Here is our target, a CdiI immunity protein domain-containing protein from Actinoplanes: MDMSDLPEPLRARMAERDARSSMKVLQDFVARYLPEADGVEEMRADFLYTAGYNVSSLRQDLKAIEAVLAERPAAGVLSRLVAWEGNWVLDDPSDEGAARFLGELAQVLREVIGRAEAG

And here is our starting binder, a nanobody, numbered sequentially along its chain: QVQLQESGGGLVQPGGSLRLSCAASGSSISDNVLGWYRQAPGKQRELVAAITSSGSTNYADSVKGRFTISRDNAKNTVYLQMNSLKPEDTAVYYCTAGLSSRNRIYWGQGTQVTVSS

Computed backbone of the complex, before any changes:
């Protein structure tokens, strides 16, 4: 569907729905992986394990991270997500630091997905 | 395991100052990232300030230039100096500690700061 062909009010409502859906996927991703991992290397191992039977869920997670970072959520949203939902300690716990960290996780996911698709 | 105890909150007039302290026990905080968060009535908890083990700091825009986070590793304590206080700074303030890039943020129980005439 070409979004430019829709009336402006409908385009705005669909974009809001898509952003909300990506945030929910991202929230679930954070709650699943961050509180259970002792560092990024354990998280990488968890991603590799998941890729063995459900690489599609990792693709959805990656897409959600990318979409949320592109939308630039309101102040405090990313910081709270990593700290509250993830219980994860960052050197820079601000929104900027949280966004950088999520970008690093996106890169780990790309590597894991690429490895699974090559095999 | 670290336990955190805040102190120094209270009632203060606009334009006044307070210094919050957070004493840690159970283990040393020397390698920890330390922070202060706050939660005002009807709002979600938000970052106020953080300081790394090497001393690098981060502040919310709303407090830059007015608040200063500092640490004293020898006393196992983190501080928040709050100057030029405004009614919108009214909140419960929580200190935090944790090892960088790991799970488990440890939280204090909070101390009330009220800025009112």
């Amino acid at each position: 569907m070409d979004m430019s062909d829709l009336p402006e009010p409908l385009r705005a409502r669909m974009a809001e729905r898509d952003a909300r859906s990506s945030m929910k996927v991202l929230q679930d991703f954070v709650a699943r992986y961050l509180p259970e991992a002792d560092g990024v290397e354990e998280m990488r191992a968890d991603f590799l394990y998941t890729a063995g039977y459900n690489v599609s869920s990792l693709r959805q997670d990656l897409k959600a991270i990318e979409a949320v970072l592109a939308e630039r959520p309101a102040a405090g949203v990313l910081s709270r997500l990593v700290a509250w939902e993830g219980n994860w300690v960052l050197d820079d716990p601000s929104d900027e630091g949280a966004a950088r960290f999520l970008g690093e996780l996106a890169q780990v996911l790309r590597e894991v997905i690429g490895r699974a698709e090559a095999g | 395991q670290v336990q955190l105890q805040e102190s120094g909150g209270g009632l203060v007039q606009p334009g006044g100052s307070l210094r919050l302290s957070c004493a840690a026990s159970g283990s040393s905080i020397s390698d920890n990232v330390l922070g202060w968060y706050r939660q005002a009535p009807g709002k979600q908890r938000e970052l106020v300030a953080a300081i790394t083990s090497s001393g690098s700091t981060n502040y919310a825009d709303s407090v830059k230039g007015r608040f200063t986070i500092s640490r004293d590793n020898a006393k196992n304590t983190v501080y928040l100096q709050m100057n030029s206080l405004k009614p919108e700074d009214t909140a419960v303030y929580y200190c935090t500690a944790g090892l960088s890039s790991r799970n488990r943020i440890y939280w204090g129980q909070g101390t009330q700061v009220t800025v009112s005439s």

The site consists mainly of the target's loop from N87 to S94, with helical R80, A83 and W84 and a second loop around D38. The binder's CDR3 makes backbone hydrogen bonds to target N87 and V89, CDR2 meets D91 to P93, and framework residues lean on R80 and W84. No experiment stands behind any of this; structures and binding outcomes alike are computed. Each mutant is built on, and compared with, the best design so far, which we call the parent.

We begin with N103H in CDR3. The asparagine hydrogen-bonds to the backbone of target P35 and A37 and rests against P35 and W88. Introduced into the binder, N103H improves the predicted affinity and is carried forward. The histidine lies against target D38, G39 and W88, hydrogen-bonding to the D38 backbone and pairing main chains with V89. Elsewhere, binder Y37 reaches target A83 and binder W107 bonds to N87, while binder Q44, T52 and S101 lose interactions. A flat, polar ring probably suits this spot beside a tryptophan.

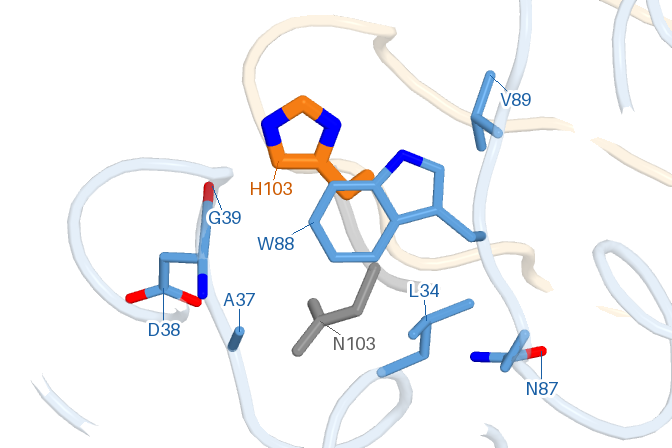
N103H near target D38, G39, W88 and V89, with the old side chain gray, the new orange and target residues blue. Dashes in these pictures mark polar contacts in a single prediction; the description keeps to bonds found in a majority of the models.

Next come L99E and H103R. Binder L99 only grazes target V89, and H103 sits against D38, G39 and W88. The binder with both changes is predicted to underperform the parent. E99 remains peripheral, while R103 keeps D38, W88 and the V89 pairing but loses G39 and the bond to D38's backbone. Arginine may fit less snugly than the ring, though the glutamate could also hurt near an acidic loop.

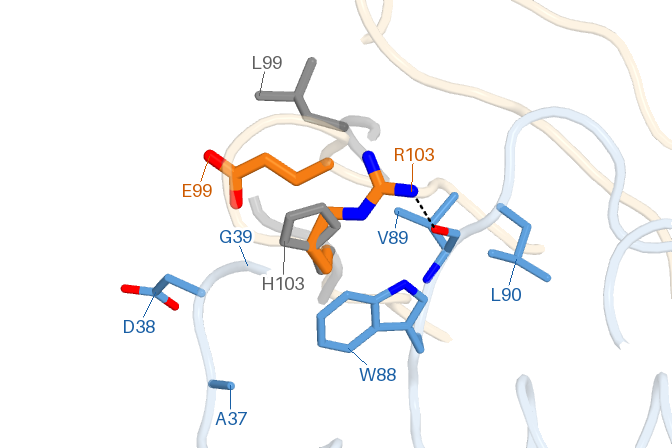
L99E and H103R near target D38, G39, W88 and V89.

Now take S54G with H103N. Binder S54, in CDR2, has no lasting target contact, whereas H103 pairs with target V89. Predicted affinity for this mutant goes down. The asparagine returns to target P35 and A37, and the pairing of 103 with V89 disappears, as does binder W107's bond to N87. This largely reverses our first step, so 103 is the likely cause.

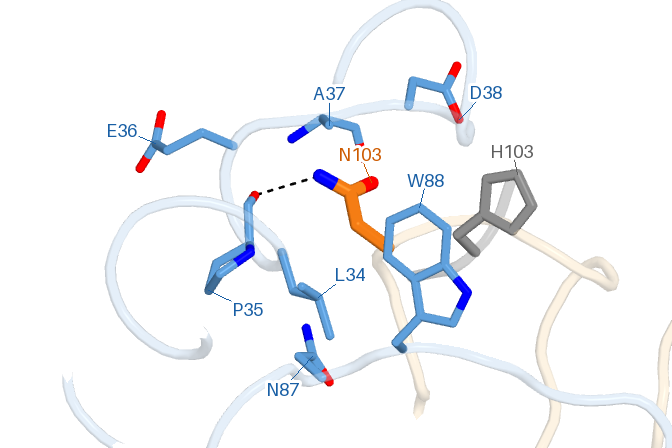
H103N near target P35, A37 and W88.

We turn to R104K and I105L. Binder R104 skims target P35, N87 and V89, while I105 nestles among A83, N87, W88 and V89 and bonds to N87 through its backbone. This mutant should bind far less tightly than the parent. K104 only brushes N87, L105 loses W88, and binder H103 loses its V89 pairing. CDR3 may sit less well, but we cannot separate the two changes.

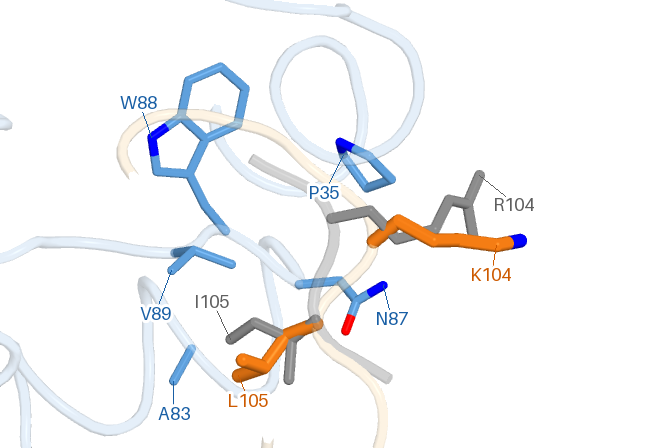
R104K and I105L near target A83, N87, W88 and V89.

Consider L99T with S100T. Binder L99 is at the edge of target V89, and S100 hydrogen-bonds to D91. In this mutant, modelled binding is enhanced, and both changes join the parent. T99 stays marginal, T100 rests against D91 in place of the hydrogen bond, and binder H103 trades its D38 packing for another bond to the V89 backbone. Threonines favor an extended chain and may steady the loop, although neither can claim the credit alone.

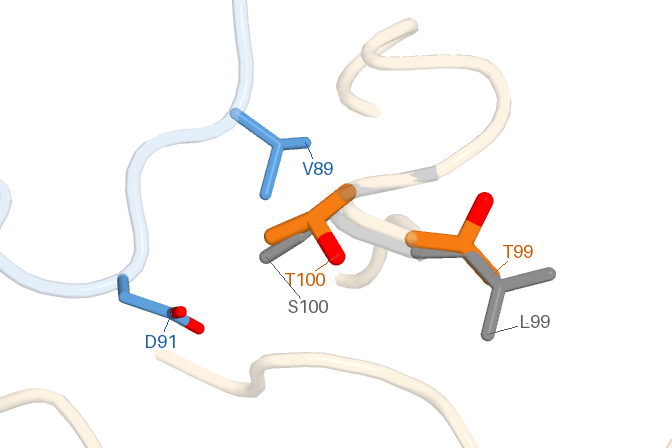
L99T and S100T near target V89 and D91.

Now S54G appears by itself, at a binder position with no steady partner. The mutant's predicted binding parallels the parent's, and we keep the serine. Glycine makes no lasting contact either, which supports blaming H103N for the earlier decline.

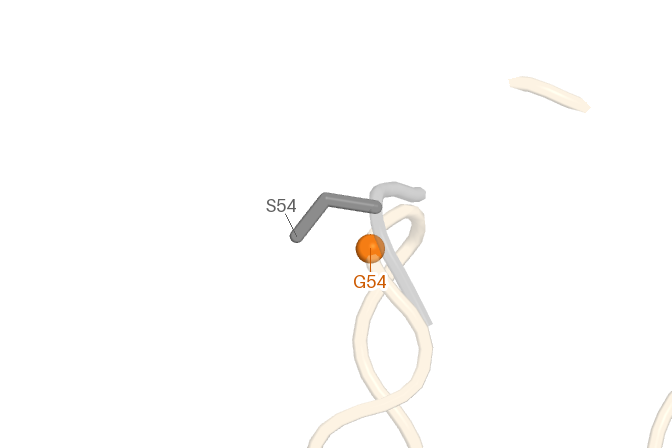
S54G, with no target residue close enough to draw.

Next are G98S and H103S. Binder G98 just reaches target V89, while H103 now lies against W88 and hydrogen-bonds to both W88 and V89. Together, these changes severely compromise the predicted affinity. The model cannot place this mutant reliably, so we have no contacts to read. Serine may be too small to replace the ring, or 98 may need glycine.

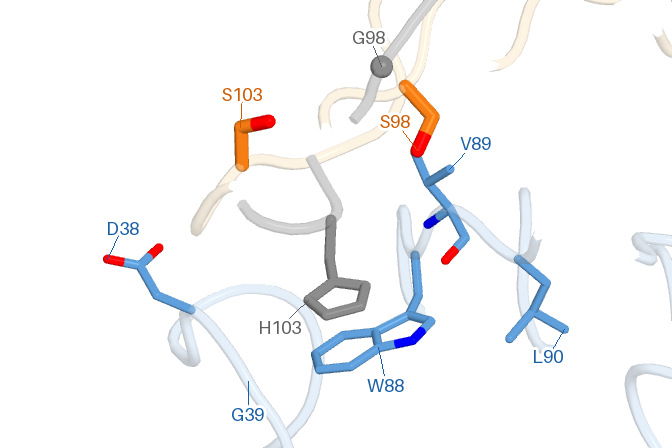
G98S and H103S overlaid on the parent's pose, near target W88 and V89.

Here R104K is paired with I105V. Binder R104 touches the target only lightly, and I105 spans target A83, N87, W88 and V89. The binder with this pair is expected to fall far short of the parent. K104 remains peripheral; V105 keeps the backbone bonding but no longer reaches A83. Valine may be too short, though the lysine again complicates the reading.

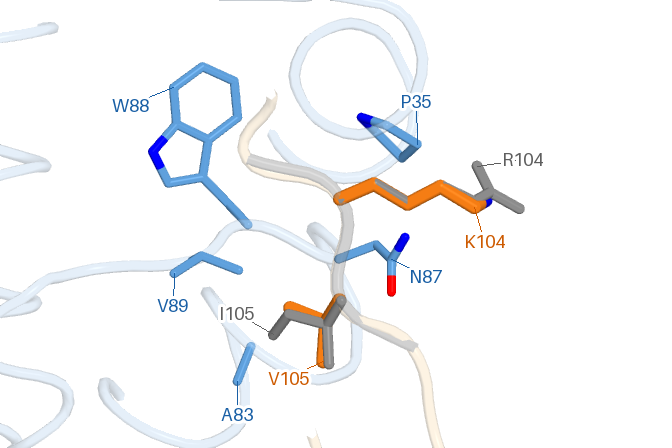
R104K and I105V near target A83, N87, W88 and V89.

We move to N58D and S101Y. Binder N58, in CDR2, brushes target D92, P93 and S94, and S101 brushes D38. Predicted affinity drops steeply, and no trustworthy pose emerges. An aspartate could be repelled by D92, or tyrosine could crowd the loop; both are conjectures.

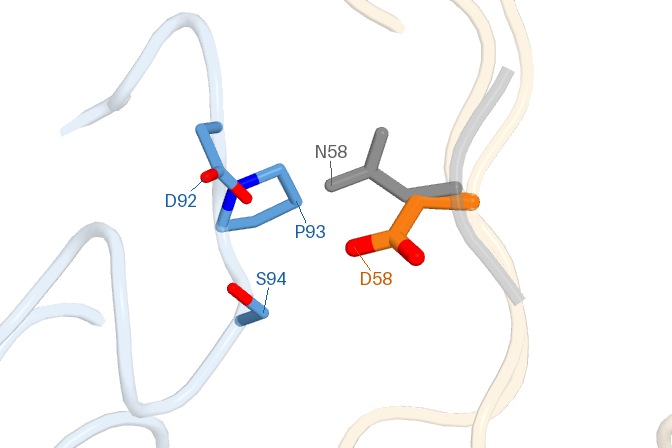
N58D near target D92, P93 and S94.

Then comes I105M alone, replacing the isoleucine tucked among target A83, N87, W88 and V89. This mutant should bind about as well as the parent, which we retain. Methionine loses W88 but preserves A83, N87, V89 and the backbone bonding. A flexible hydrophobic chain apparently serves, and losing W88 here need not be costly.

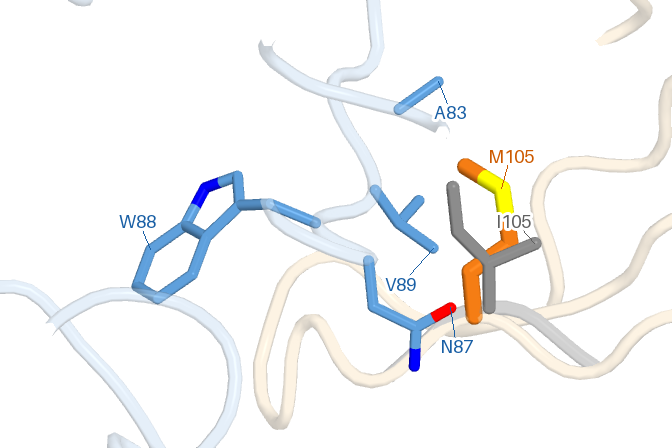
I105M near target A83, N87, W88 and V89.

Now we have T100W and R104K. Binder T100 lies against target D91, and R104 skirts P35, N87 and V89. In this mutant, computed binding is greatly diminished. Its placement is too uncertain to interpret, but tryptophan may be too bulky for the threonine's place.

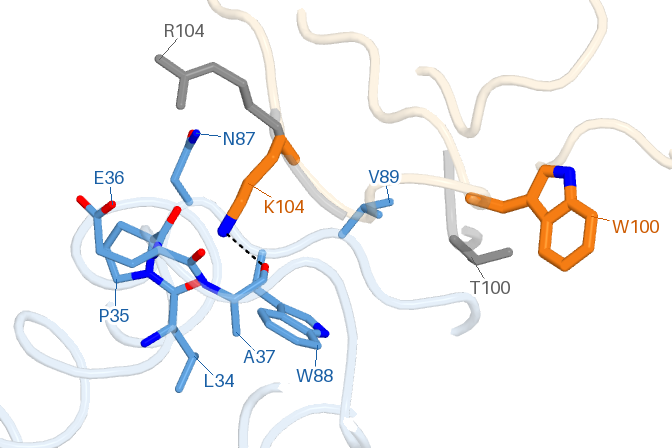
T100W and R104K near target P35, N87, W88 and V89.

With G98F, we replace the binder glycine that grazes target V89. The mutant's predicted binding falls far below the parent's, with no dependable pose. Since this is a lone change, position 98 is responsible. It probably lacks room for a side chain or needs glycine's backbone freedom, and either would also fit the G98S mutant.

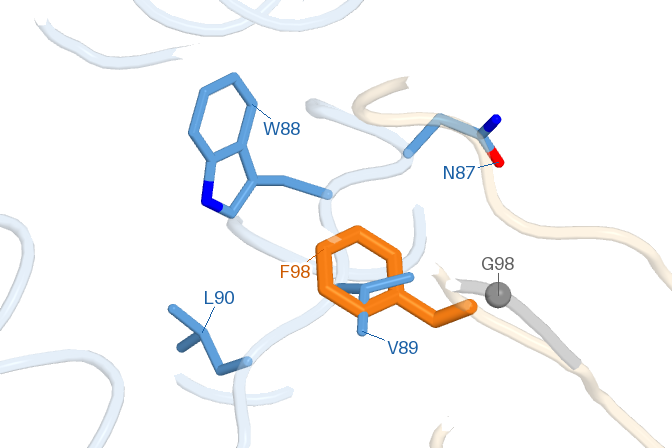
G98F overlaid on the parent's pose, near target N87, W88, V89 and L90.

Let us take H103S with I105N. Both original binder residues contact target W88, with H103 bonding to V89 and I105 to N87. Introduced together, the changes badly compromise predicted affinity. The model finds no convincing arrangement, plausibly because smaller polar side chains give up the packing around W88 and V89.

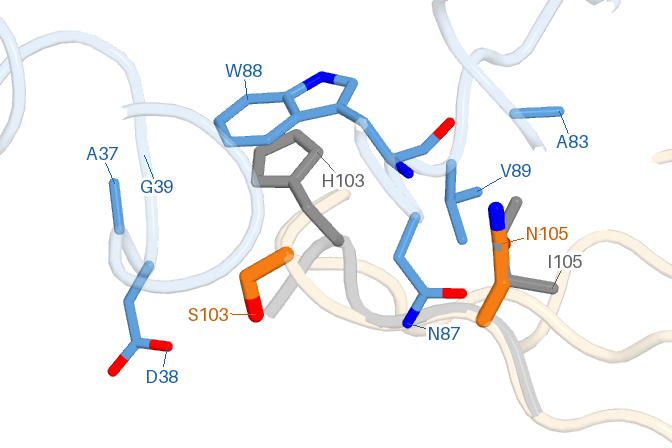
H103S and I105N overlaid on the parent's pose, near target A83, N87, W88 and V89.

Next we have T52S and R104K. Binder T52, in CDR2, rests against target D91, while R104 lightly touches P35, N87 and V89. The binder with these changes is predicted to outbind the parent, and takes its place. S52 now only grazes D91, and K104 grazes N87 and V89, so the contacts do not explain the gain. Lysine is evidently acceptable here, which shifts suspicion toward its earlier partners, I105L, I105V and T100W.

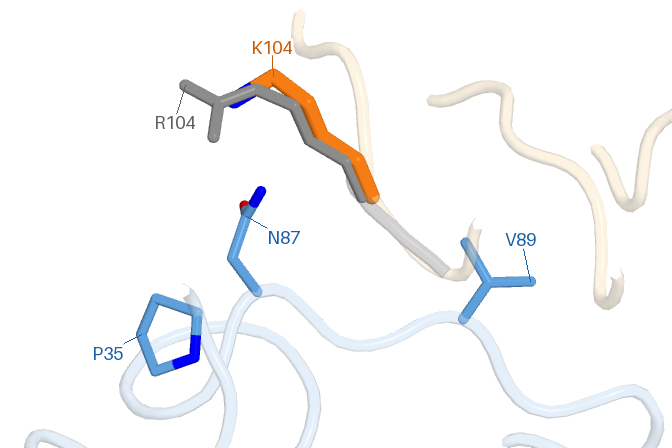
R104K near target P35, N87 and V89.

Now G98F meets I105N. Binder G98 borders target V89, and I105 fills the patch from A83 to V89. Predicted affinity goes down sharply, and the pose is unreliable. G98F was damaging alone, so we learn little about the asparagine.

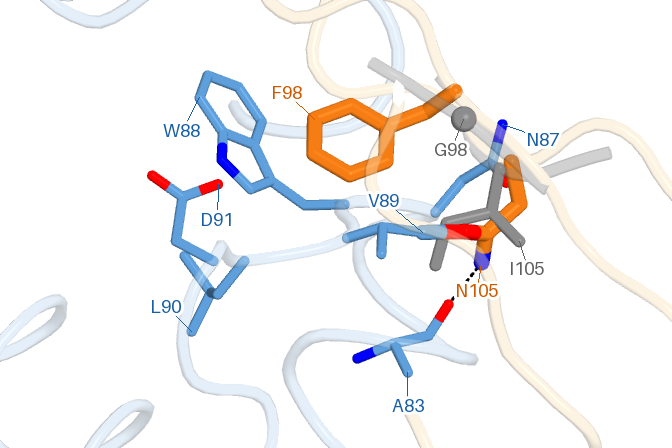
G98F and I105N near target A83, N87, W88 and V89.

Consider V33T with T100Q. Binder V33, in CDR1, sits against target V89, and T100 against D91. This mutant should bind much less tightly than the parent. Both new residues hydrogen-bond to D91, but position 33 leaves V89, and binder H103 loses its side-chain bond to the V89 backbone. The new polar contacts probably fail to repay what is lost around V89.

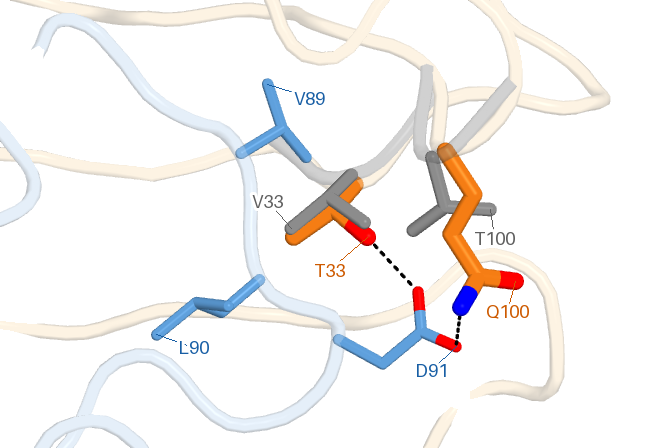
V33T and T100Q near target V89, L90 and D91.

Our best design therefore carries T52S, L99T, S100T, N103H and R104K. It has a confidently modelled interface and is predicted to bind far better than the start.

Here is its sequence: QVQLQESGGGLVQPGGSLRLSCAASGSSISDNVLGWYRQAPGKQRELVAAISSSGSTNYADSVKGRFTISRDNAKNTVYLQMNSLKPEDTAVYYCTAGTTSRHKIYWGQGTQVTVSS

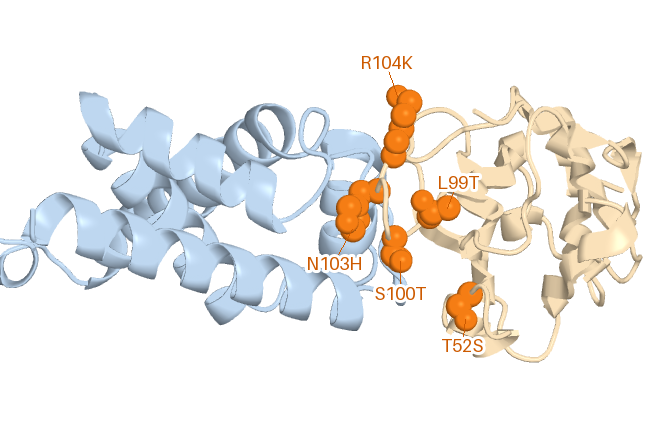
The final complex, with the target pale blue, the binder pale orange and the changed side chains as orange spheres.

So what does this target want? The predictions favor a CDR3 bonded to the backbone of target N87 and V89. At binder 103 they favor histidine, packing and hydrogen-bonding beside target W88. At 105 they favor isoleucine or methionine reaching target A83 and V89, and at 98, glycine. Threonines at 99 and 100 work as a pair, as do serine at 52 and lysine at 104. Around this core, the best design keeps binder V33 on target V89, Y37 on A83, Q44 on R80, R45 and W107 on W84, and L47 and A50 on P93.

The clearest things to avoid are bulk at binder 98 and giving up the histidine at 103. With less certainty, because they came in pairs, the predictions also disfavor leucine, valine or asparagine at 105, large residues at 100, N58D with S101Y, and trading hydrophobic contact with target V89 for hydrogen bonds to D91.